Editing a minibinder against a bacterial short-chain dehydrogenase

The target was a bacterial short-chain dehydrogenase: MALLPHLKQGSKVANITSRMGSIADNGSGGYYGYRMSKAALNIASVSLAKDLLPKGVAVGIIHPGFVQTDMVGGAGDISADTAASRIKTRIDELTLETSGTFWHSNGEVLPW

The starting binder was: SPRAPVPLGPDSIQLVVDGDGRTVYLPDADSPDGYRPIPVDRLDEAVRNLRRYLRRHPDEDPDIRRAQRQNLAILRGFKRMQ

A model of the two together, with the target as the first chain:
Amino acid sequence: MALLPHLKQGSKVANITSRMGSIADNGSGGYYGYRMSKAALNIASVSLAKDLLPKGVAVGIIHPGFVQTDMVGGAGDISADTAASRIKTRIDELTLETSGTFWHSNGEVLPW
Amino acid sequence: SPRAPVPLGPDSIQLVVDGDGRTVYLPDADSPDGYRPIPVDRLDEAVRNLRRYLRRHPDEDPDIRRAQRQNLAILRGFKRMQ
């Protein structure tokens, strides 16, 4: 099913990506496949933001944080409930003026 | 072409909030389009689909699988907020 028929003026799109896809923030190297996947999503999301702006649709590009899972040994800085709440806040605050911004779920602007 | 607006990898979630409702797009190997649109009020289906994907791809890159488990946890968090 194509996305465009569901989008109307006032619609919002939020793509959950990762700071691991940031070129500027890559101090450690490694993780080639994962970093490439998230970098590709980041650039595609920017193109989407540009394409949807004339349609009145805002696009958020959101790193969720380092989120705890329910797996044994599940490392993470924040709970899943915190991440979900923060992402909802970013979507609620998302406007056409902020469309195409790369956010940490905590409200920080991240570098590309 | 009018498909999912970005190519989503197996470690990605796309949330769509329209004027009348909200839709989540998730990768779905069983879907003809490779993606499954799921209304936000039916997040149980999104959770089941991602769990099924994880089960079917046990040999994927561990970092990608960690991200998928993270996404699963986030979807459950959204469900609990309802």

All structures and effects described here were predicted by computation, not measured.

The first step applied D11→G/Q70→N to the starting binder, the initial incumbent. Loop residue D11 had formed a salt bridge with target K38 and a hydrogen bond with target S37, while Q70, in helix 2, bonded to the target's V67 backbone. The variant's predicted affinity came out far behind, and it was dropped. Glycine kept only a backbone bond to target K38, and the shorter asparagine touched V67 without bonding. Either loss could have mattered.

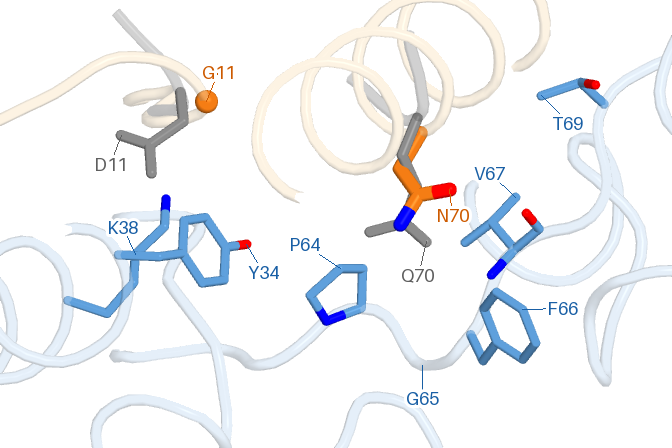
Binder edits D11→G/Q70→N near target K38 and V67, with old side chains gray, new ones orange and target residues blue. The close-ups each come from a single predicted structure, whose polar contacts are dashed; the discussion ignores those that don't recur across predictions.

Next came L15→W/V17→D/D61→P. In strand 1, L15 and V17 had paired backbone to backbone with target A14 and K12; loop residue D61 had no lasting contact. The computed verdict was beneficial, and all three edits entered the incumbent. The pairing survived, and tryptophan added packing against target I16 and I91. Covering these hydrophobic residues plausibly helped, although that edit was not isolated.

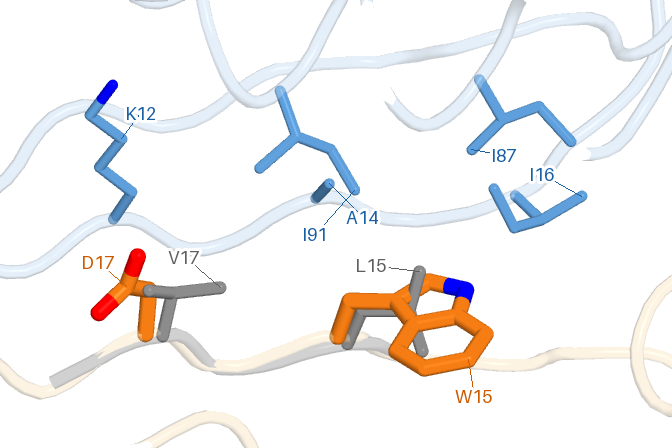
Binder edits L15→W/V17→D with target K12, A14, I16 and I91.

F78→L changed a helix 2 residue that had rested against target A84, I87 and K88. It appeared detrimental to predicted binding and was discarded. Leucine reached only A84, suggesting that it covered the target helix less well than the ring.

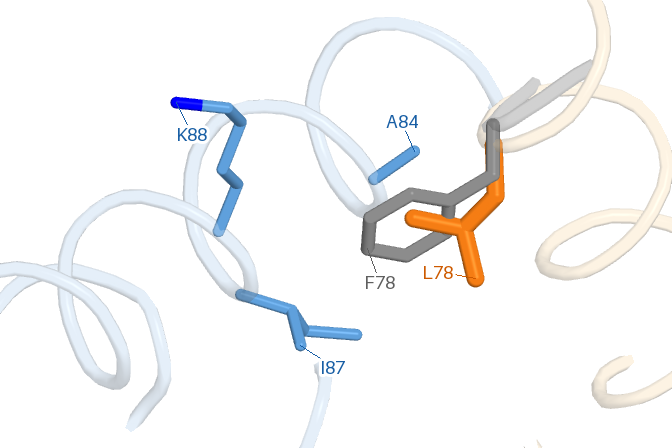
Binder edit F78→L with target A84, I87 and K88.

S31→Y/D33→E/F78→L combined the same replacement with edits at two loop positions lacking steady contacts. Modelled affinity fell behind the incumbent's. Binder E33 now touched target M1 and the new tyrosine found no partner, while leucine again lost target I87 and K88. The loop edits apparently could not compensate.

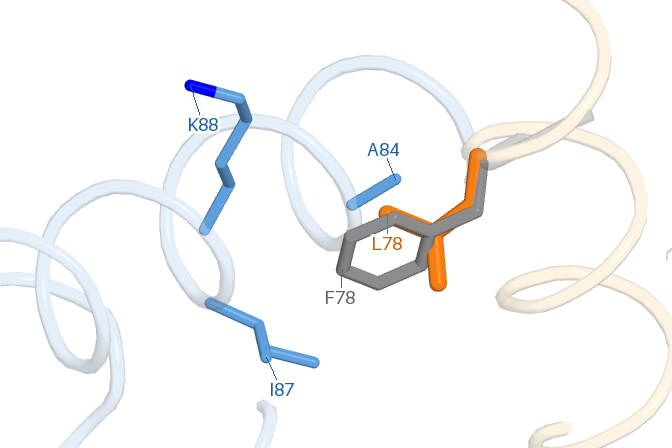
The binder's F78→L edit beside target A84, I87 and K88.

The fifth step was D18→S/D63→I/I74→K. Loop residue D18 had touched target H6; in helix 2, D63 had met target Y31 and Y34, and I74 target P64, V67 and I87. The predicted verdict was strongly detrimental. The binder shifted, S18 added a backbone bond to target S11, I63 lost target Y31, and K74 lay against target I16 and P64. Placing a charge in such nonpolar surroundings was a likely cost.

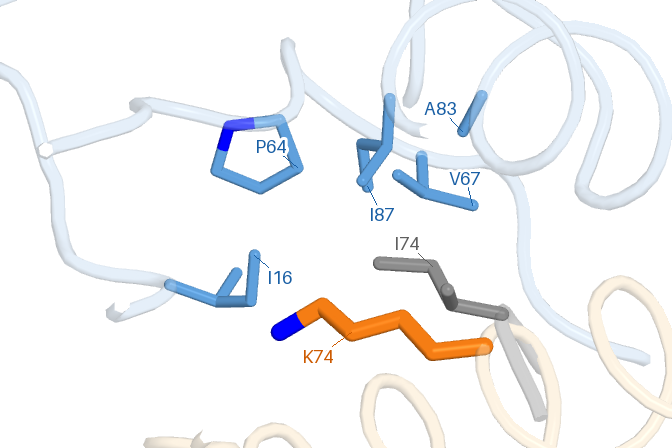
Binder edit I74→K among target I16, P64, V67 and I87.

In Q14→H/Y25→R/A67→V, strand residue Q14 had packed against target V13 and N15 and hydrogen-bonded to the latter. Y25, in strand 2, had grazed target L4, and helical A67 had touched target Y34. The combination appeared highly detrimental to modelled binding. Histidine kept only the hydrogen bond, arginine met target L3, and valine stayed on Y34. Binder D11 lost its salt bridge and D63 its Y34 contact, so the damage may have been partly indirect.

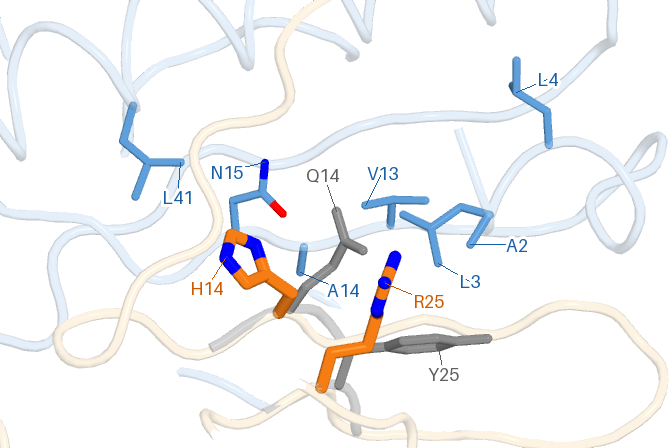
Binder edits Q14→H/Y25→R with target L3, L4, V13 and N15.

V16→Y/I74→L altered a strand 1 valine that had brushed target L7, K12 and V13, along with the isoleucine on target P64, V67 and I87. Predicted affinity came out behind the incumbent's. Yet tyrosine bonded to the target backbone at H6 and L7, and leucine added target A83. Binder F78 lost target K88, which now lay near the like-charged binder R22, perhaps offsetting those gains.

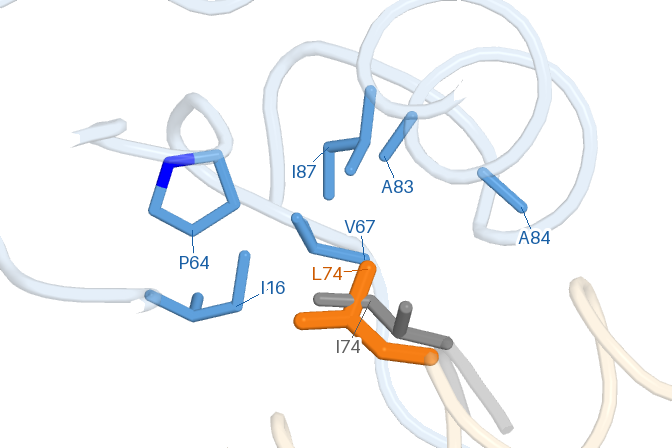
Binder edit I74→L with target P64, V67, A83 and I87.

D18→E/R22→Q changed the loop contact with target H6 and a strand 2 arginine salt-bridged to target D92. The computed verdict was inconsequential, and the incumbent stayed. Glutamate only skimmed target H6, L7 and S11, and glutamine held no contact, suggesting that this salt bridge contributed little.

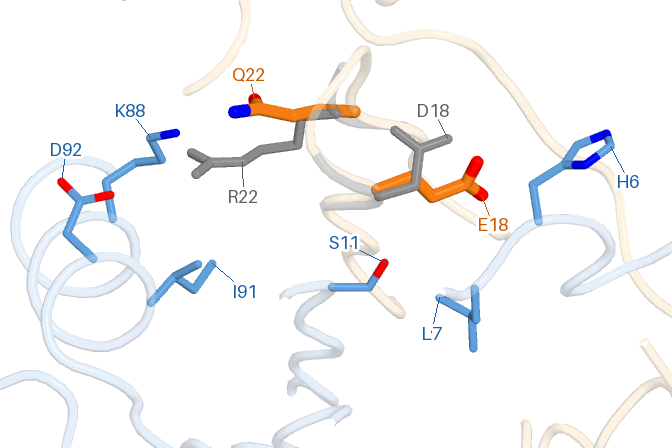
Binder edits D18→E/R22→Q with target H6, S11 and D92.

W15→F revisited the strand residue that paired with target A14 and covered target I16 and I91. It appeared beneficial to predicted binding and was carried forward. Phenylalanine kept all those contacts, while binder D11 regained its bond to target S37 and binder R69 met target M71. The smaller ring may have fitted the patch more comfortably, letting the rest of the interface settle.

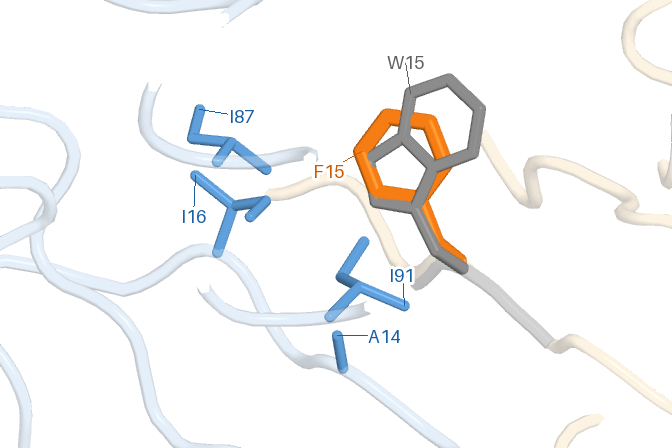
Binder edit W15→F with target A14, I16, I87 and I91.

Q14→N shortened the neighboring side chain, which had touched target V13 and hydrogen-bonded to target N15. Expected affinity came out even, so glutamine stayed. Asparagine moved its packing from V13 to N15 and preserved the bond, so either amide seemed adequate.

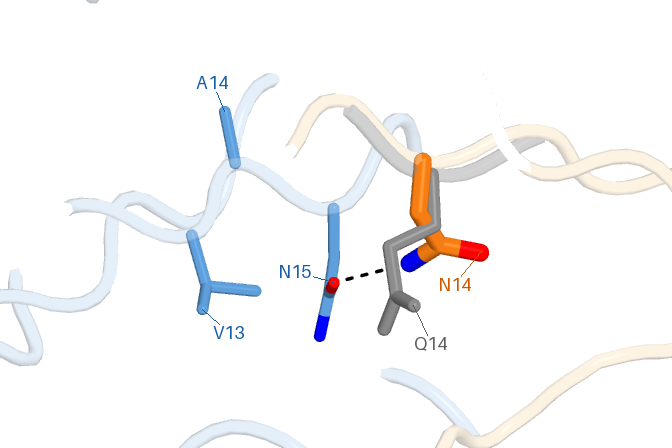
Binder edit Q14→N with target V13, A14 and N15.

Y25→W/F78→I replaced the tyrosine lying loosely by target L4 and P5 and the ring on target A84, I87 and K88. The modelled verdict was neutral, and neither edit was kept. Tryptophan packed against target P5, while isoleucine retained only A84. Since the same loss had accompanied leucine's poorer result, a gain at position 25 may have balanced a cost at 78.

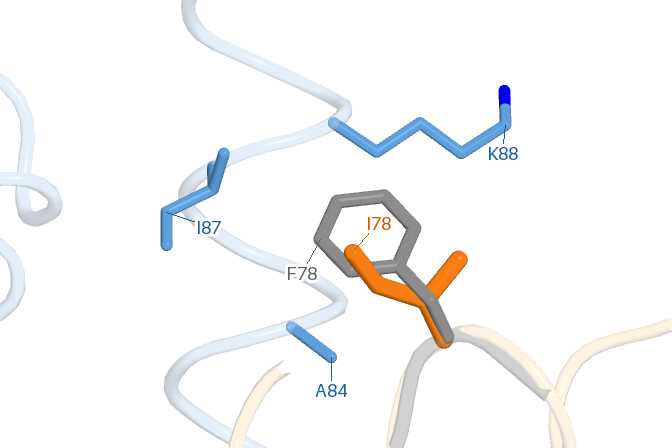
Binder edit F78→I with target A84, I87 and K88.

The twelfth step was F15→L/R66→M/A67→F. F15 had covered target I16 and I91. In helix 2, R66 had lain on target F66 and bonded to the target backbone at V67 and A75, while A67 touched target Y34. The set appeared severely detrimental to computed binding. Leucine kept its position's contacts and F67 added target M20 and Y31, but methionine held nothing. Losing arginine's hydrogen bond donors was a plausible cause, as was crowding at binder position 67.

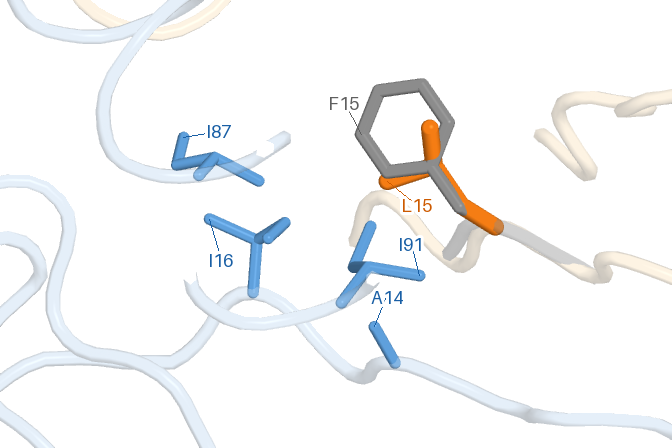
Binder edit F15→L with target A14, I16 and I91.

Q14→D/R22→N/R76→Y changed the hydrogen bond partner of target N15 and two arginines, R22 bridging to target D92 and R76, in helix 2, to target D70. Predicted affinity fell far behind the incumbent's. Aspartate touched N15 without bonding, and both salt bridges vanished. Because R22 had seemed dispensable earlier, the other two edits were the likelier causes.

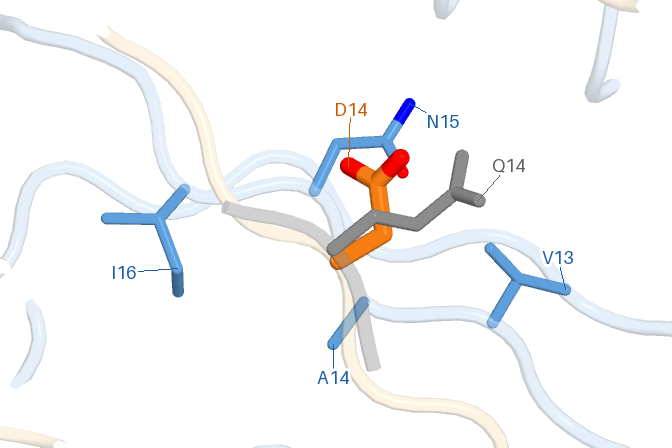
Binder edit Q14→D with target V13, N15 and I16.

In P2→F/S12→E/M81→F, loop residues P2 and S12 had made glancing contacts, the former with target L4 and the latter with target I16, K38 and L41. Helical M81 had lain across target A84, S85 and K88. The computed verdict was detrimental. F2 reached target L52 and K55, and E12 bridged to target K38, but binder D11 lost hydrogen bonds and F81 lost target K88. The new acid may have disturbed its neighbor's hold.

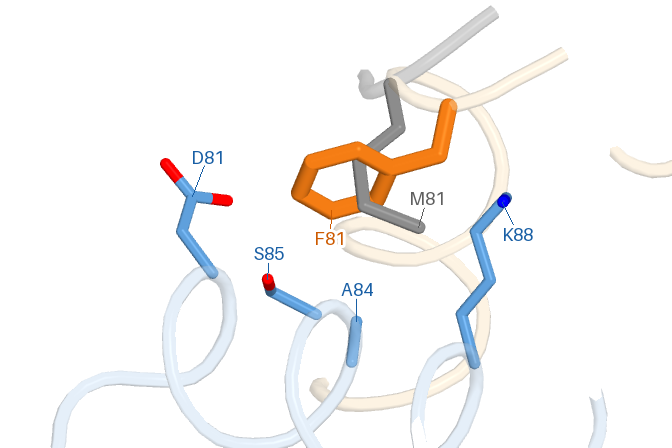
Binder edit M81→F with target A84, S85 and K88.

V16→L enlarged the strand valine that lightly touched target L7 and K12. It appeared detrimental to predicted binding. Leucine packed against target L7 and binder P5 gained target L3, so the contacts did not explain the result. Valine's strong preference for strands might account for both this outcome and the earlier one with tyrosine.

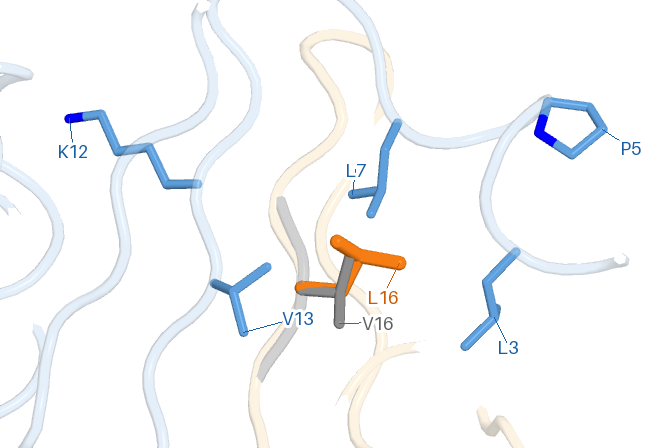
Binder edit V16→L with target L7, K12 and V13.

R3→D reversed the charge of a loop residue that had only grazed target L4. Modelled affinity came out level, and arginine stayed. Aspartate brushed target M1 while nearby contacts were exchanged, suggesting that the charge mattered little in this arrangement of the loop.

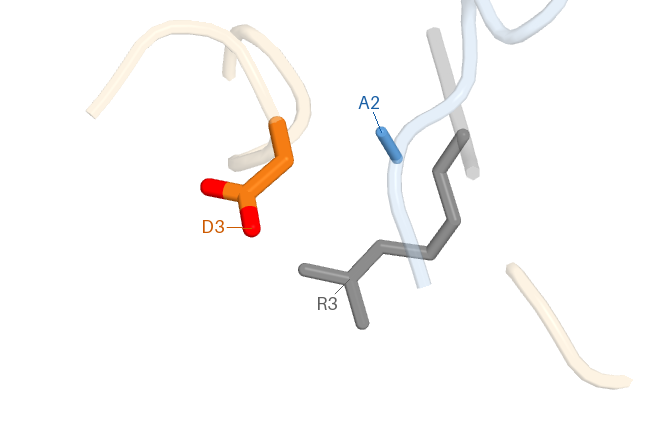
Binder edit R3→D near target A2, with the old binder laid onto the new pose.

S12→P/F78→Y/R80→W altered the serine loosely adjoining target K38 and L41, the ring on target A84, I87 and K88, and a helix 2 arginine bridging to target D81. The predicted verdict was detrimental. The binder shifted, with proline on target M1 and L41, tyrosine on target K88 and I91, and tryptophan unpartnered. The lost salt bridge, added hydroxyl or stiffer loop could each have contributed.

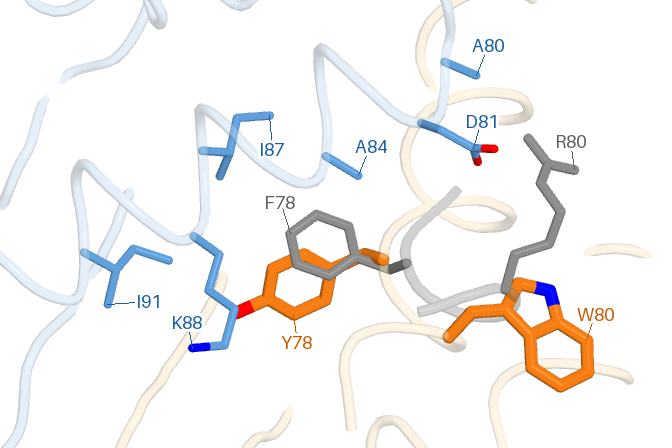
Binder edits F78→Y/R80→W with target D81, A84, K88 and I91.

V6→N/F78→M replaced a loop valine resting on target A44 and L48, together with the same ring. The pair appeared beneficial to predicted binding and was kept. N6 paired backbone to backbone with target A2 and packed against target A2, L3 and L4, while binder R3 gained bonds to the target backbone at L3 and L4. Methionine retained target A84 and I87, the latter of which leucine and isoleucine had lost. The rearranged loop and methionine's flexible reach may both have mattered, but neither edit was tested alone.

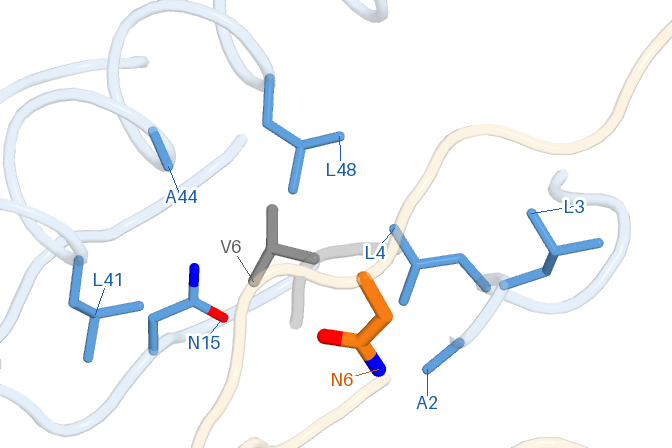
Binder edit V6→N with target A2, L3, L4, A44 and L48.

This variant, carrying V6→N/L15→F/V17→D/D61→P/F78→M, was the best overall. Its interface was modelled with confidence, and it was predicted to bind far better than the start.

Its sequence was: SPRAPNPLGPDSIQFVDDGDGRTVYLPDADSPDGYRPIPVDRLDEAVRNLRRYLRRHPDEPPDIRRAQRQNLAILRGMKRMQ

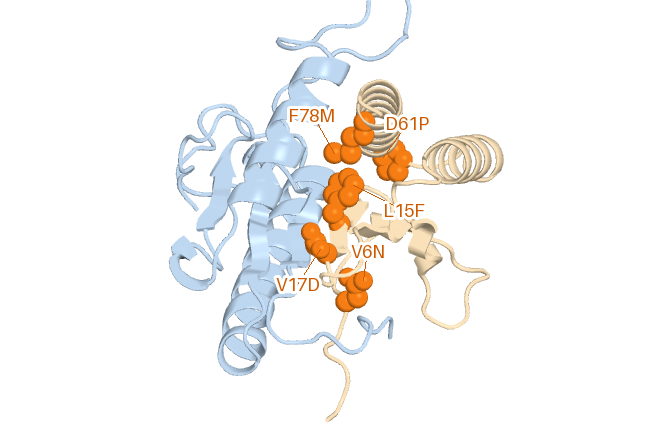
The final complex, with the target pale blue, the binder pale orange and side chains that differ from the start as orange spheres.

For this target, the predictions favored a binder strand whose positions 13, 15 and 17 paired with target I16, A14 and K12. That strand did best with phenylalanine at 15, an amide at 14 for target N15, and valine at 16. Ahead of it, the favored design placed D11 by target S37 and K38 and ran R3 through N6 along the start of the target chain. Its helix 2 offered small A67 to target Y34, hydrogen bond donors R66 and Q70 to the target backbone at V67, and R76 and R80 to target D70 and D81. Nonpolar binder residues I74, M78 and M81 covered the surface around target A84 and I87.

Single edits argued against leucine at binder position 16 or 78. Less certainly, since these edits came in groups, the predictions disfavored a charge at 74, bulk at 67, and removal of the polar contacts at 11, 14, 66, 70, 76 and 80.